The target was a DNA-binding transcriptional regulator of the AcrR family from Frankiaceae, possibly represented here by just one domain. Its binding site was a largely helical surface, extended by short strands and loops, with both nonpolar and charged side chains.

Target sequence: MDRYSHVVSDRRAAAARRLAASHLPVGLDADAVVTAALALIDADGVAGFTIRRLGEQLGVSAPTIYWHVGSKAALLDQVVERVLSNMMLDTDPDQTWDRRLRLFITAAREQLLAHPHVLDLLPAATSRAVTQWSAEALAIMRQAGLTDEDAATFAKVLLLQVLGYARAEAAVRTARSMEPVAGGSGLTYRVRPELLRPELGPDAVLMGTYDLDVQLRIMIELLVAGVEAAIDRARPGRPSPDRAG

The starting design was a 65-residue minibinder with two helices: DDDDDDDEDKKDRLADLFLKFGKKFSKLAKKLKKNPKNKKDFEKVLLKYFLAQWEFYEAFAEIIA

Predicted complex (target, then binder):
């Protein structure tokens, strides 16, 4: 009889089961799901993101999305994974530690400026990339020659500075409380003058003015100087009596 | 309700923030300019500066948002 027909029918059944197991339409893969989720988060924030809206954008049902990703939380971890992994694409352990530090900061800033709502996901994130990103900060400090204790301290400072700068930059660029400063590069903003109590004097104007490029450059320069000072302190054979004081 | 009430709250919160951190940054900047006598003192001042800067960034961003 028709052995060829039976074999072809079995292959079709197997292919259909693989497609159903993925729960993705033909041509849609996990990377596309994460990309679409990130785009929705960028547009609507974390609070505005739902699996239903993701399904609408992808042309699939919410149950189909859930079957693929397991949960909203698991999908959000994959979003964090994507953004943090992109921060680390150009890392090179053969570069000097100070070049690695500069790249670490600027790559993180670039990704967090493009995806500012990811900052809201980090506290709950269980992504492997969070561990890897933290480990990169620590590796840079160890390469500089810091002791383990100092390296951990400076790595935490580095991570906090990057996150704090990124949150401030995102807010400064979009808040109605801020206005651009005339004659600047387009990266200088100030708190609108009507929001400043006049009795605070000129220091309030200074504290309320934010030059994003200058702040980033100074942050990098001070971090390098601090690490260099800590290296010199920890160096064996440091001349102690000749340098008292 | 009233956007003017929100702006008044922001004025007070900005005033409190700027008073607190303006004094803190001024003190730290003076220590850095004095050329600390040893590397340990310089490092300690810089670490205090970075912690204060992070605290400022977080609070400022929350107020202006």
């Amino acid at each position: 009889m028709d052995r060829y027909s039976h074999v072809v029918s079995d292959r079709r059944a197997a292919a259909a089961r693989r497609l159903a197991a993925s729960h993705l339409p033909v041509g849609l893969d996990a990377d596309a799901v994460v990309t679409a989720a990130l785009a929705l988060i960028d547009a609507d924030g974390v609070a505005g993101f739902t699996i239903r809206r993701l399904g609408e954008q992808l042309g699939v049902s919410a149950p189909t999305i859930y079957w693929h990703v397991g949960s909203k939380a698991a999908l959000l971890d994959q979003v964090v994974e994507r953004v943090l992994s992109n921060m680390m694409l150009d890392t090179d352990p053969d570069q000097t530690w100070d070049r690695r530090l500069r790249l670490f900061i600027t790559a993180a800033r670039e990704q967090l400026l493009a995806h500012p709502h990811v900052l809201d996901l980090l506290p709950a994130a269980t992504s492997r990339a969070v561990t890897q990103w933290s480990a990169e900060a620590l590796a840079i400090m160890r390469q500089a020659g810091l002791t383990d204790e100092d390296a951990a301290t400076f790595a935490k400072v580095l991570l906090l500075q990057v996150l704090g700068y990124a949150r401030a930059e995102a807010a400064v660029r979009t808040a109605r409380s801020m206005e651009p400063v005339a004659g600047g590069s387009g990266l200088t903003y100030r708190v609108r003058p009507e929001l400043l109590r006049p009795e605070l004097g000129p220091d309030a104007v200074l504290m309320g003015t934010y030059d994003l490029d200058v702040q980033l450059r100074i942050m990098i320069e001070l971090l390098v100087a601090g690490v260099e000072a800590a290296i010199d302190r920890a160096r064996p054979g440091r001349p102690s009596p000749d340098r008292a004081g | 309700d009233d956007d003017d009430d929100d702006d008044e709250d922001k004025k007070d919160r900005l005033a409190d923030l700027f008073l607190k951190f303006g004094k803190k940054f001024s003190k730290l900047a003076k220590k850095l300019k004095k050329n600390p006598k040893n590397k340990k003192d310089f490092e300690k001042v810089l670490l205090k500066y970075f912690l204060a800067q992070w605290e400022f960034y977080e609070a400022f961003a929350e107020i202006i948002a």

The binder's first helix lay against the target's Leu195, Arg197, Leu200 and Met207, while its second ran from Arg233 past Val157 and Gly164 to Met178. All complexes described here were modeled, and all binding outcomes are predictions, not measurements. Each variant was compared with the parent sequence, meaning the best design up to that point.

The first variant changed the binder's glutamate 43 to tyrosine. This second-helix glutamate had rested on the target's Ala229 and Ala230 and formed a salt bridge with Arg233. Predicted binding was essentially unchanged, and the substitution was not kept. The tyrosine contacted Phe154, Gly226, Ala230 and Arg233, hydrogen bonding to the arginine, so new packing may have offset the lost charge pair.

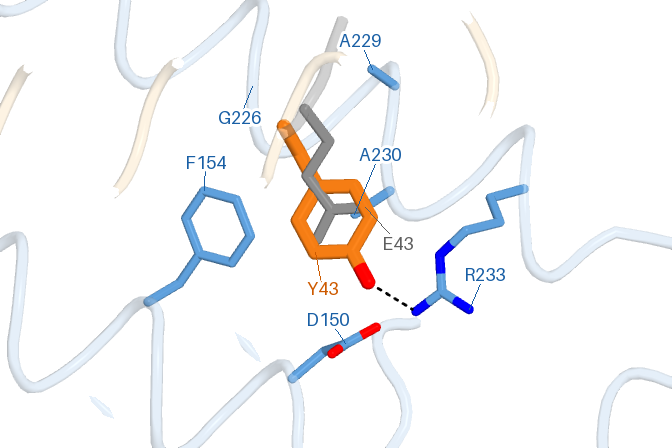
Glutamate 43 to tyrosine, with the old side chain in gray, the new one in orange, and target residues including Phe154, Ala230 and Arg233 in blue. In every panel, a dashed line is a polar contact in that particular model; the text goes by what most predictions agree on, which may be fewer bonds.

Further along that helix came phenylalanine 50 to leucine. The ring had sat against the target's Val157, Gln161, Leu222 and Leu223, with a backbone hydrogen bond to Gln161. This variant was predicted to bind more tightly and became the parent sequence. Leucine kept all those contacts, and the binder's Leu47 now reached Val157 as well. A smaller hydrophobic side chain may have let the helix settle more comfortably.

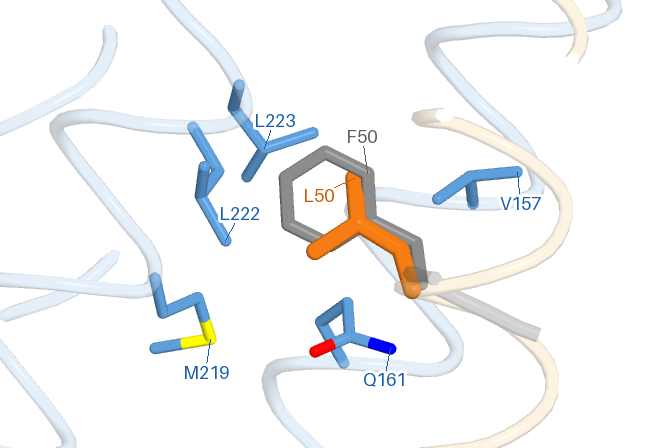
Phenylalanine 50 to leucine, among the target's Val157, Gln161, Leu222 and Leu223.

One turn away, tryptophan 54 to tyrosine replaced a binder residue that had leaned on the target's Leu160. The predicted effect was positive, and the substitution was carried forward. Tyrosine held on to Leu160 and added Gly164. Because glycine has no side chain, it leaves the helix backbone exposed, and the narrower ring probably fitted that surface better.

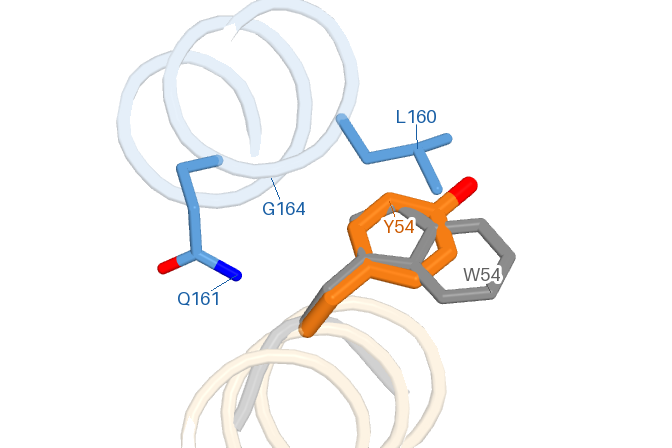
Tryptophan 54 to tyrosine, beside the target's Leu160, Gln161 and Gly164.

Phenylalanine 60 to leucine altered a binder ring that had nestled against the target's Met178, Val191 and Tyr210. The variant was predicted to bind much more weakly and was set aside. Leucine retained only Tyr210, and the binder's Ile64 lost its backbone hydrogen bond to Ser177. The same exchange that had suited position 50 apparently left too little bulk to span this hydrophobic patch.

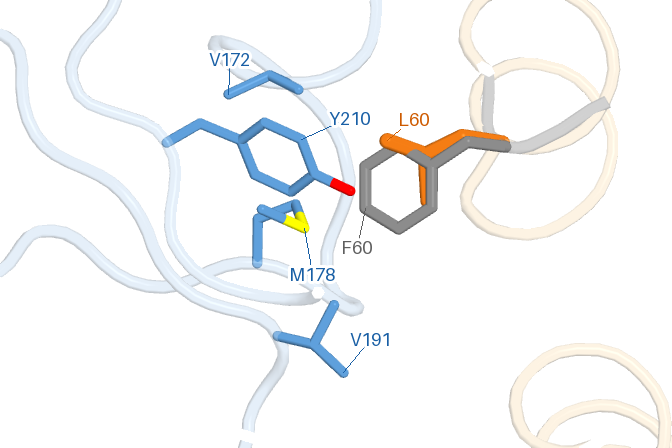
Phenylalanine 60 to leucine, with the target's Met178, Val191 and Tyr210.

In the binder's first helix, lysine 11 to valine replaced a residue that had lain along the target's Leu195 and Arg197 and hydrogen bonded to the backbone of Glu194. This was predicted to weaken binding sharply, so the lysine stayed. The modeling gave no reliable arrangement of the complex, leaving valine's contacts unknown. Its short, branched side chain may have lacked the reach of lysine.

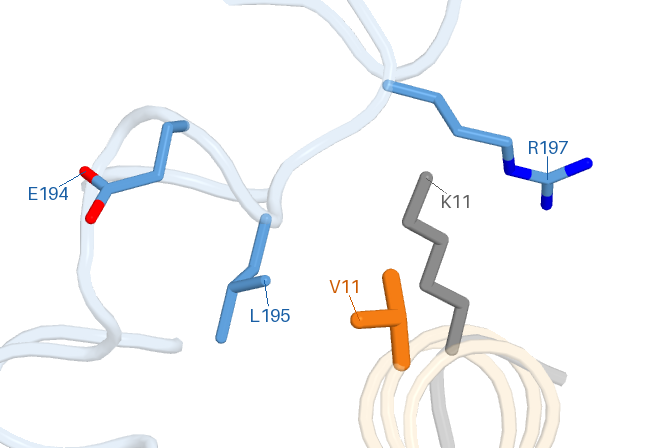
Lysine 11 to valine, near the target's Glu194, Leu195 and Arg197.

Leucine 14 to arginine, also in the first helix, changed a residue that had only grazed the target's Val191 and Leu195. The predicted effect was strongly negative, and the variant was dropped. Again the binder could not be placed with confidence, so any explanation is tentative. A long, charged side chain may have been hard to accommodate beside these nonpolar residues, or may have disturbed the binder's own packing.

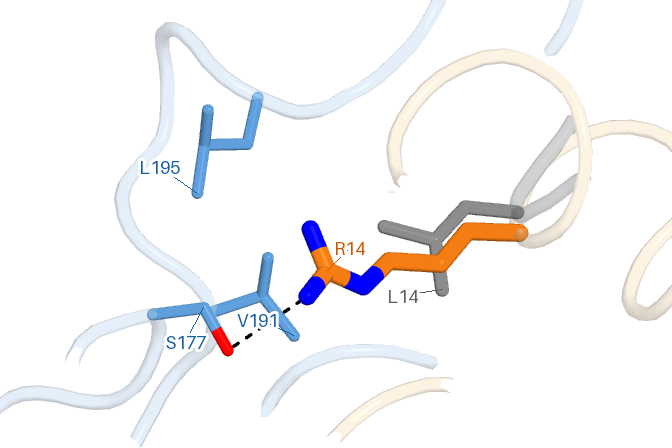
Leucine 14 to arginine, near the target's Ser177, Val191 and Leu195.

Another variant combined glutamine 53 to arginine with tyrosine 57 to asparagine in the second helix. In the parent sequence, Gln53 had just brushed the target's Gln161, while Tyr57 had covered Gly164, Tyr165, Ala168 and Tyr210 and hydrogen bonded to Gln215. Together the substitutions were predicted to boost binding, and both were kept. Arg53 lightly touched Gln161 and Gln215, while Asn57 stayed against Gly164 and Ala168 and formed a hydrogen bond with Tyr210. A compact polar residue may have suited that spot, but neither substitution was tried alone, so the credit could not be divided.

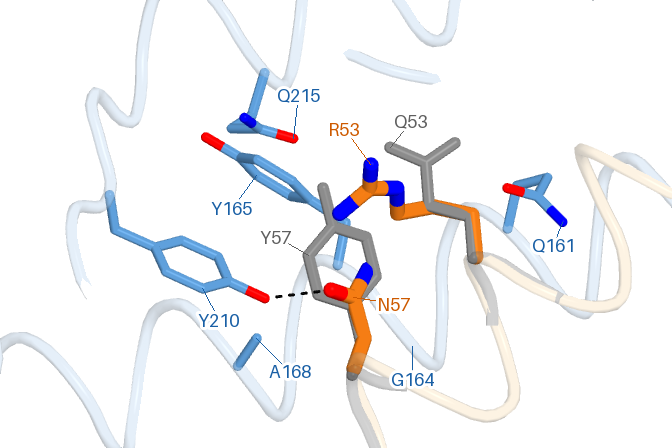
Glutamine 53 to arginine and tyrosine 57 to asparagine, with the target's Gln161, Gly164, Ala168, Tyr210 and Gln215.

At the binder's C-terminus, alanine 65 to serine changed a residue in faint contact with the target's Ala175. The predicted effect was neutral, and alanine remained. Serine merely skimmed Ala171 and Ala175, and its hydroxyl seemed to find no partner.

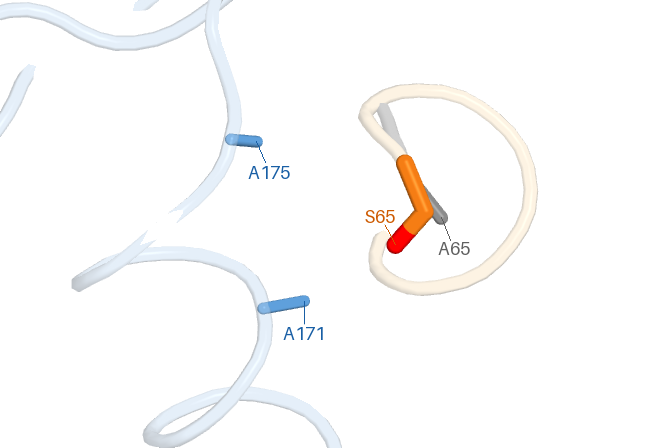
Alanine 65 to serine, beside the target's Ala171 and Ala175.

Leucine 51 to tyrosine enlarged a second-helix residue that had loosely bordered the target's Val157, Leu160 and Gln161. This variant was predicted to bind about as tightly as the parent sequence and was not adopted. The ring did pack more fully on Val157 and Leu160, and the contacts did not explain why that brought no gain.

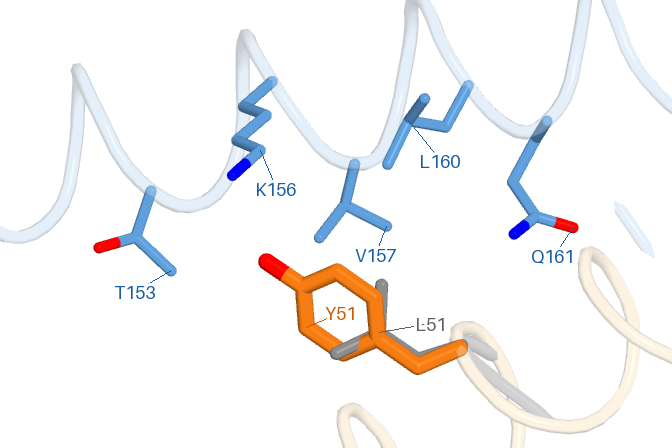
Leucine 51 to tyrosine, alongside the target's Val157, Leu160 and Gln161.

Glutamate 8 to glutamine removed a first-helix charge that had paired with the target's Arg197. Predicted binding held steady, and the parent sequence was retained. Glutamine made only glancing contact with the arginine. The salt bridge may have been dispensable because the binder's Asp12 also paired with Arg197.

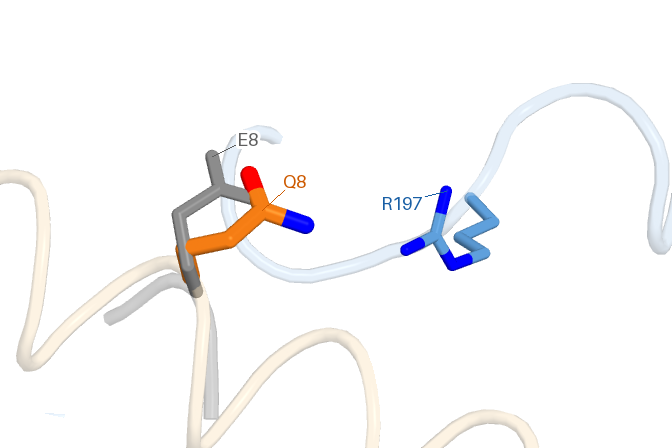
Glutamate 8 to glutamine, next to the target's Arg197.

Lysine 11 to aspartate reversed the charge of a binder residue that still lay against the target's Leu195 and the likewise positive Arg197. It was predicted to diminish binding greatly and was discarded. Aspartate touched only Leu195, forming no salt bridge with Arg197. Nearby, the binder's Asp7 lost contact with Leu195, Glu8 its salt bridge with Arg197, and Lys10 its hydrogen bond to Ser177. Taken with the valine result, this suggested that lysine's long side chain helped seat the helix, despite the like charge beside it.

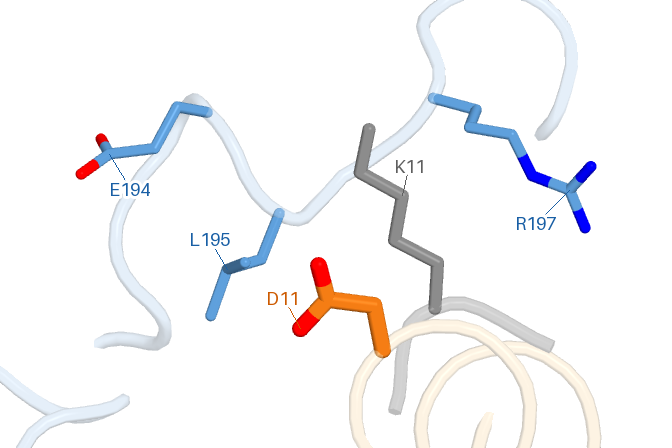
Lysine 11 to aspartate, with the target's Glu194, Leu195 and Arg197.

Glutamate 43 to valine revisited a binder residue that now touched the target's Phe154 and Ala230, paired with Arg233 and sat near the negative Asp150. No appreciable change in binding was predicted, and glutamate stayed. Valine rested on Phe154, Ala229, Ala230 and Arg233. As with tyrosine, nonpolar contact appeared able to stand in for the salt bridge.

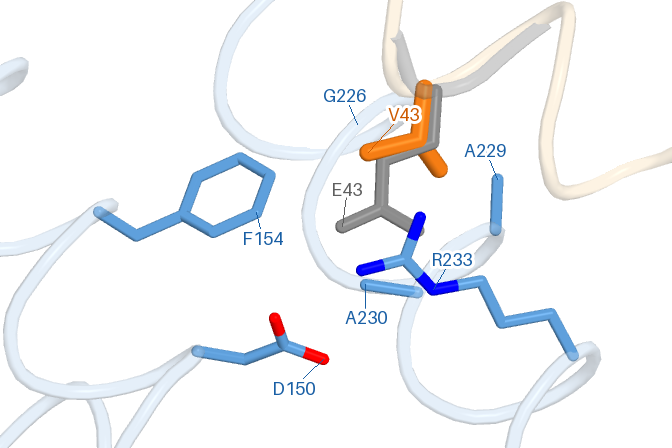
Glutamate 43 to valine, among the target's Asp150, Phe154, Ala229, Ala230 and Arg233.

Leucine 19 to valine shortened a first-helix side chain that had pressed on the target's Leu200. The predicted effect was negligible, and the substitution was not kept. Valine scarcely reached Leu200, which suggested that this contact contributed little.

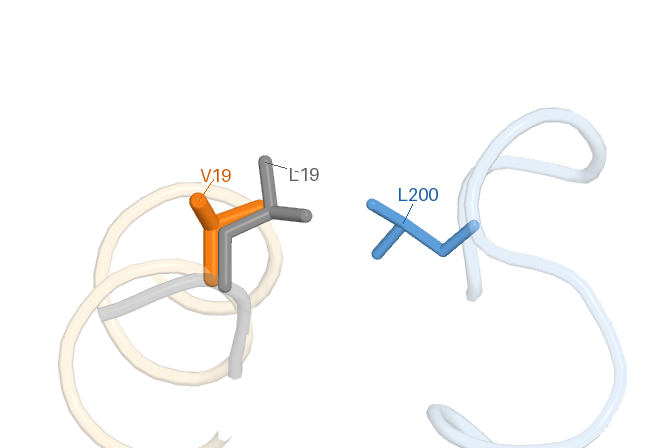
Leucine 19 to valine, facing the target's Leu200.

Alanine 65 to leucine added bulk at the binder's tip, where alanine had only edged up to the target's Ala175. This was predicted neither to strengthen nor to weaken binding, so alanine was retained. Leucine packed on Ala171 and Ala175 but, like serine, may have counted for little at a potentially mobile chain end.

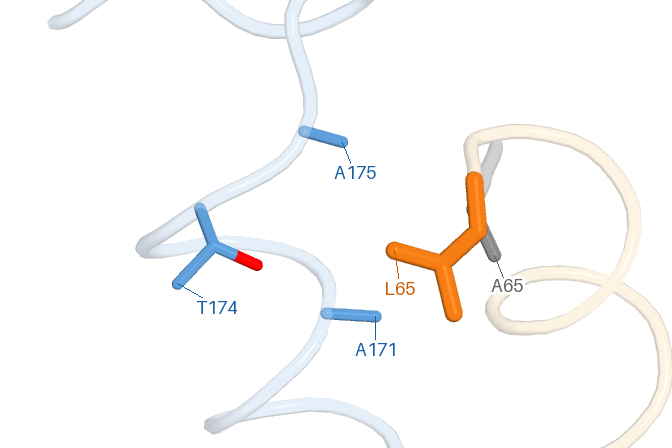
Alanine 65 to leucine, near the target's Ala171, Thr174 and Ala175.

Lysine 40 to glutamate flipped the charge of a second-helix residue lying against the target's Arg233. Predicted binding stayed about level, and the parent sequence stood. Glutamate touched the arginine without forming a salt bridge, perhaps explaining why the opposite charge brought no benefit.

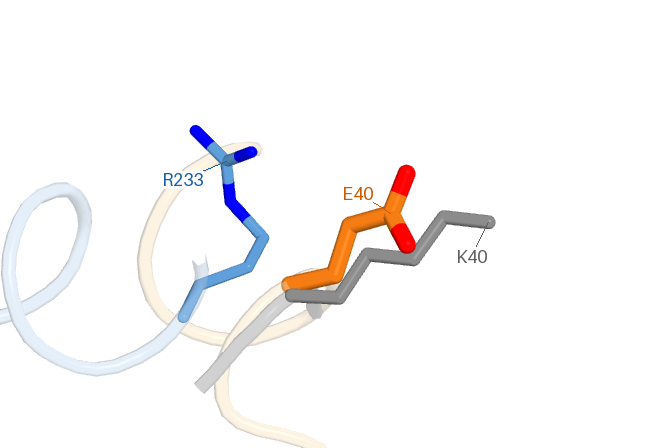
Lysine 40 to glutamate, beside the target's Arg233.

The best design overall carried phenylalanine 50 to leucine, glutamine 53 to arginine, tryptophan 54 to tyrosine and tyrosine 57 to asparagine. It was predicted to bind much more tightly than the starting design, with a confidently modeled interface.

Final sequence: DDDDDDDEDKKDRLADLFLKFGKKFSKLAKKLKKNPKNKKDFEKVLLKYLLARYEFNEAFAEIIA

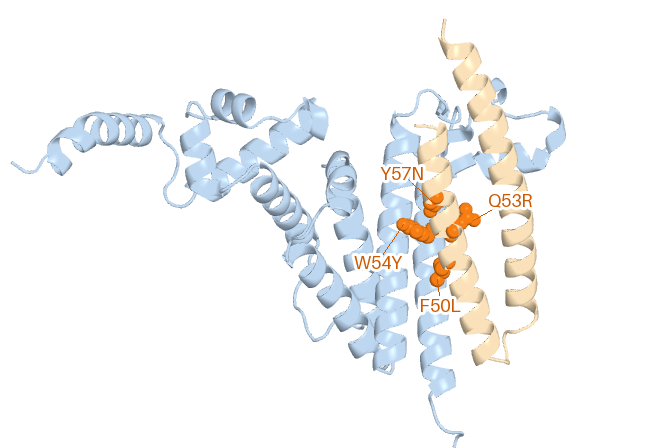
The whole final complex, with the target in pale blue, the binder in pale orange, and side chains that differ from the start as orange spheres.

For this target, the predictions favored close fit over sheer bulk along the middle of the binder's second helix. That meant an aliphatic Leu50 against the target's Val157, Leu222 and Leu223, an aromatic Tyr54 over Leu160 and Gly164, and Arg53 together with a small, polar Asn57 that hydrogen bonded to Tyr210. They also favored keeping the large Phe60 ring against the target's Met178 and Val191, the long Lys11 along Leu195 and Arg197, and the nonpolar Leu14. The changes to avoid were shrinking position 60, shortening position 11 and putting arginine at 14. Binder positions 8, 19, 40, 43, 51 and 65 tolerated the substitutions tried, but altering charge or packing there offered no predicted gain.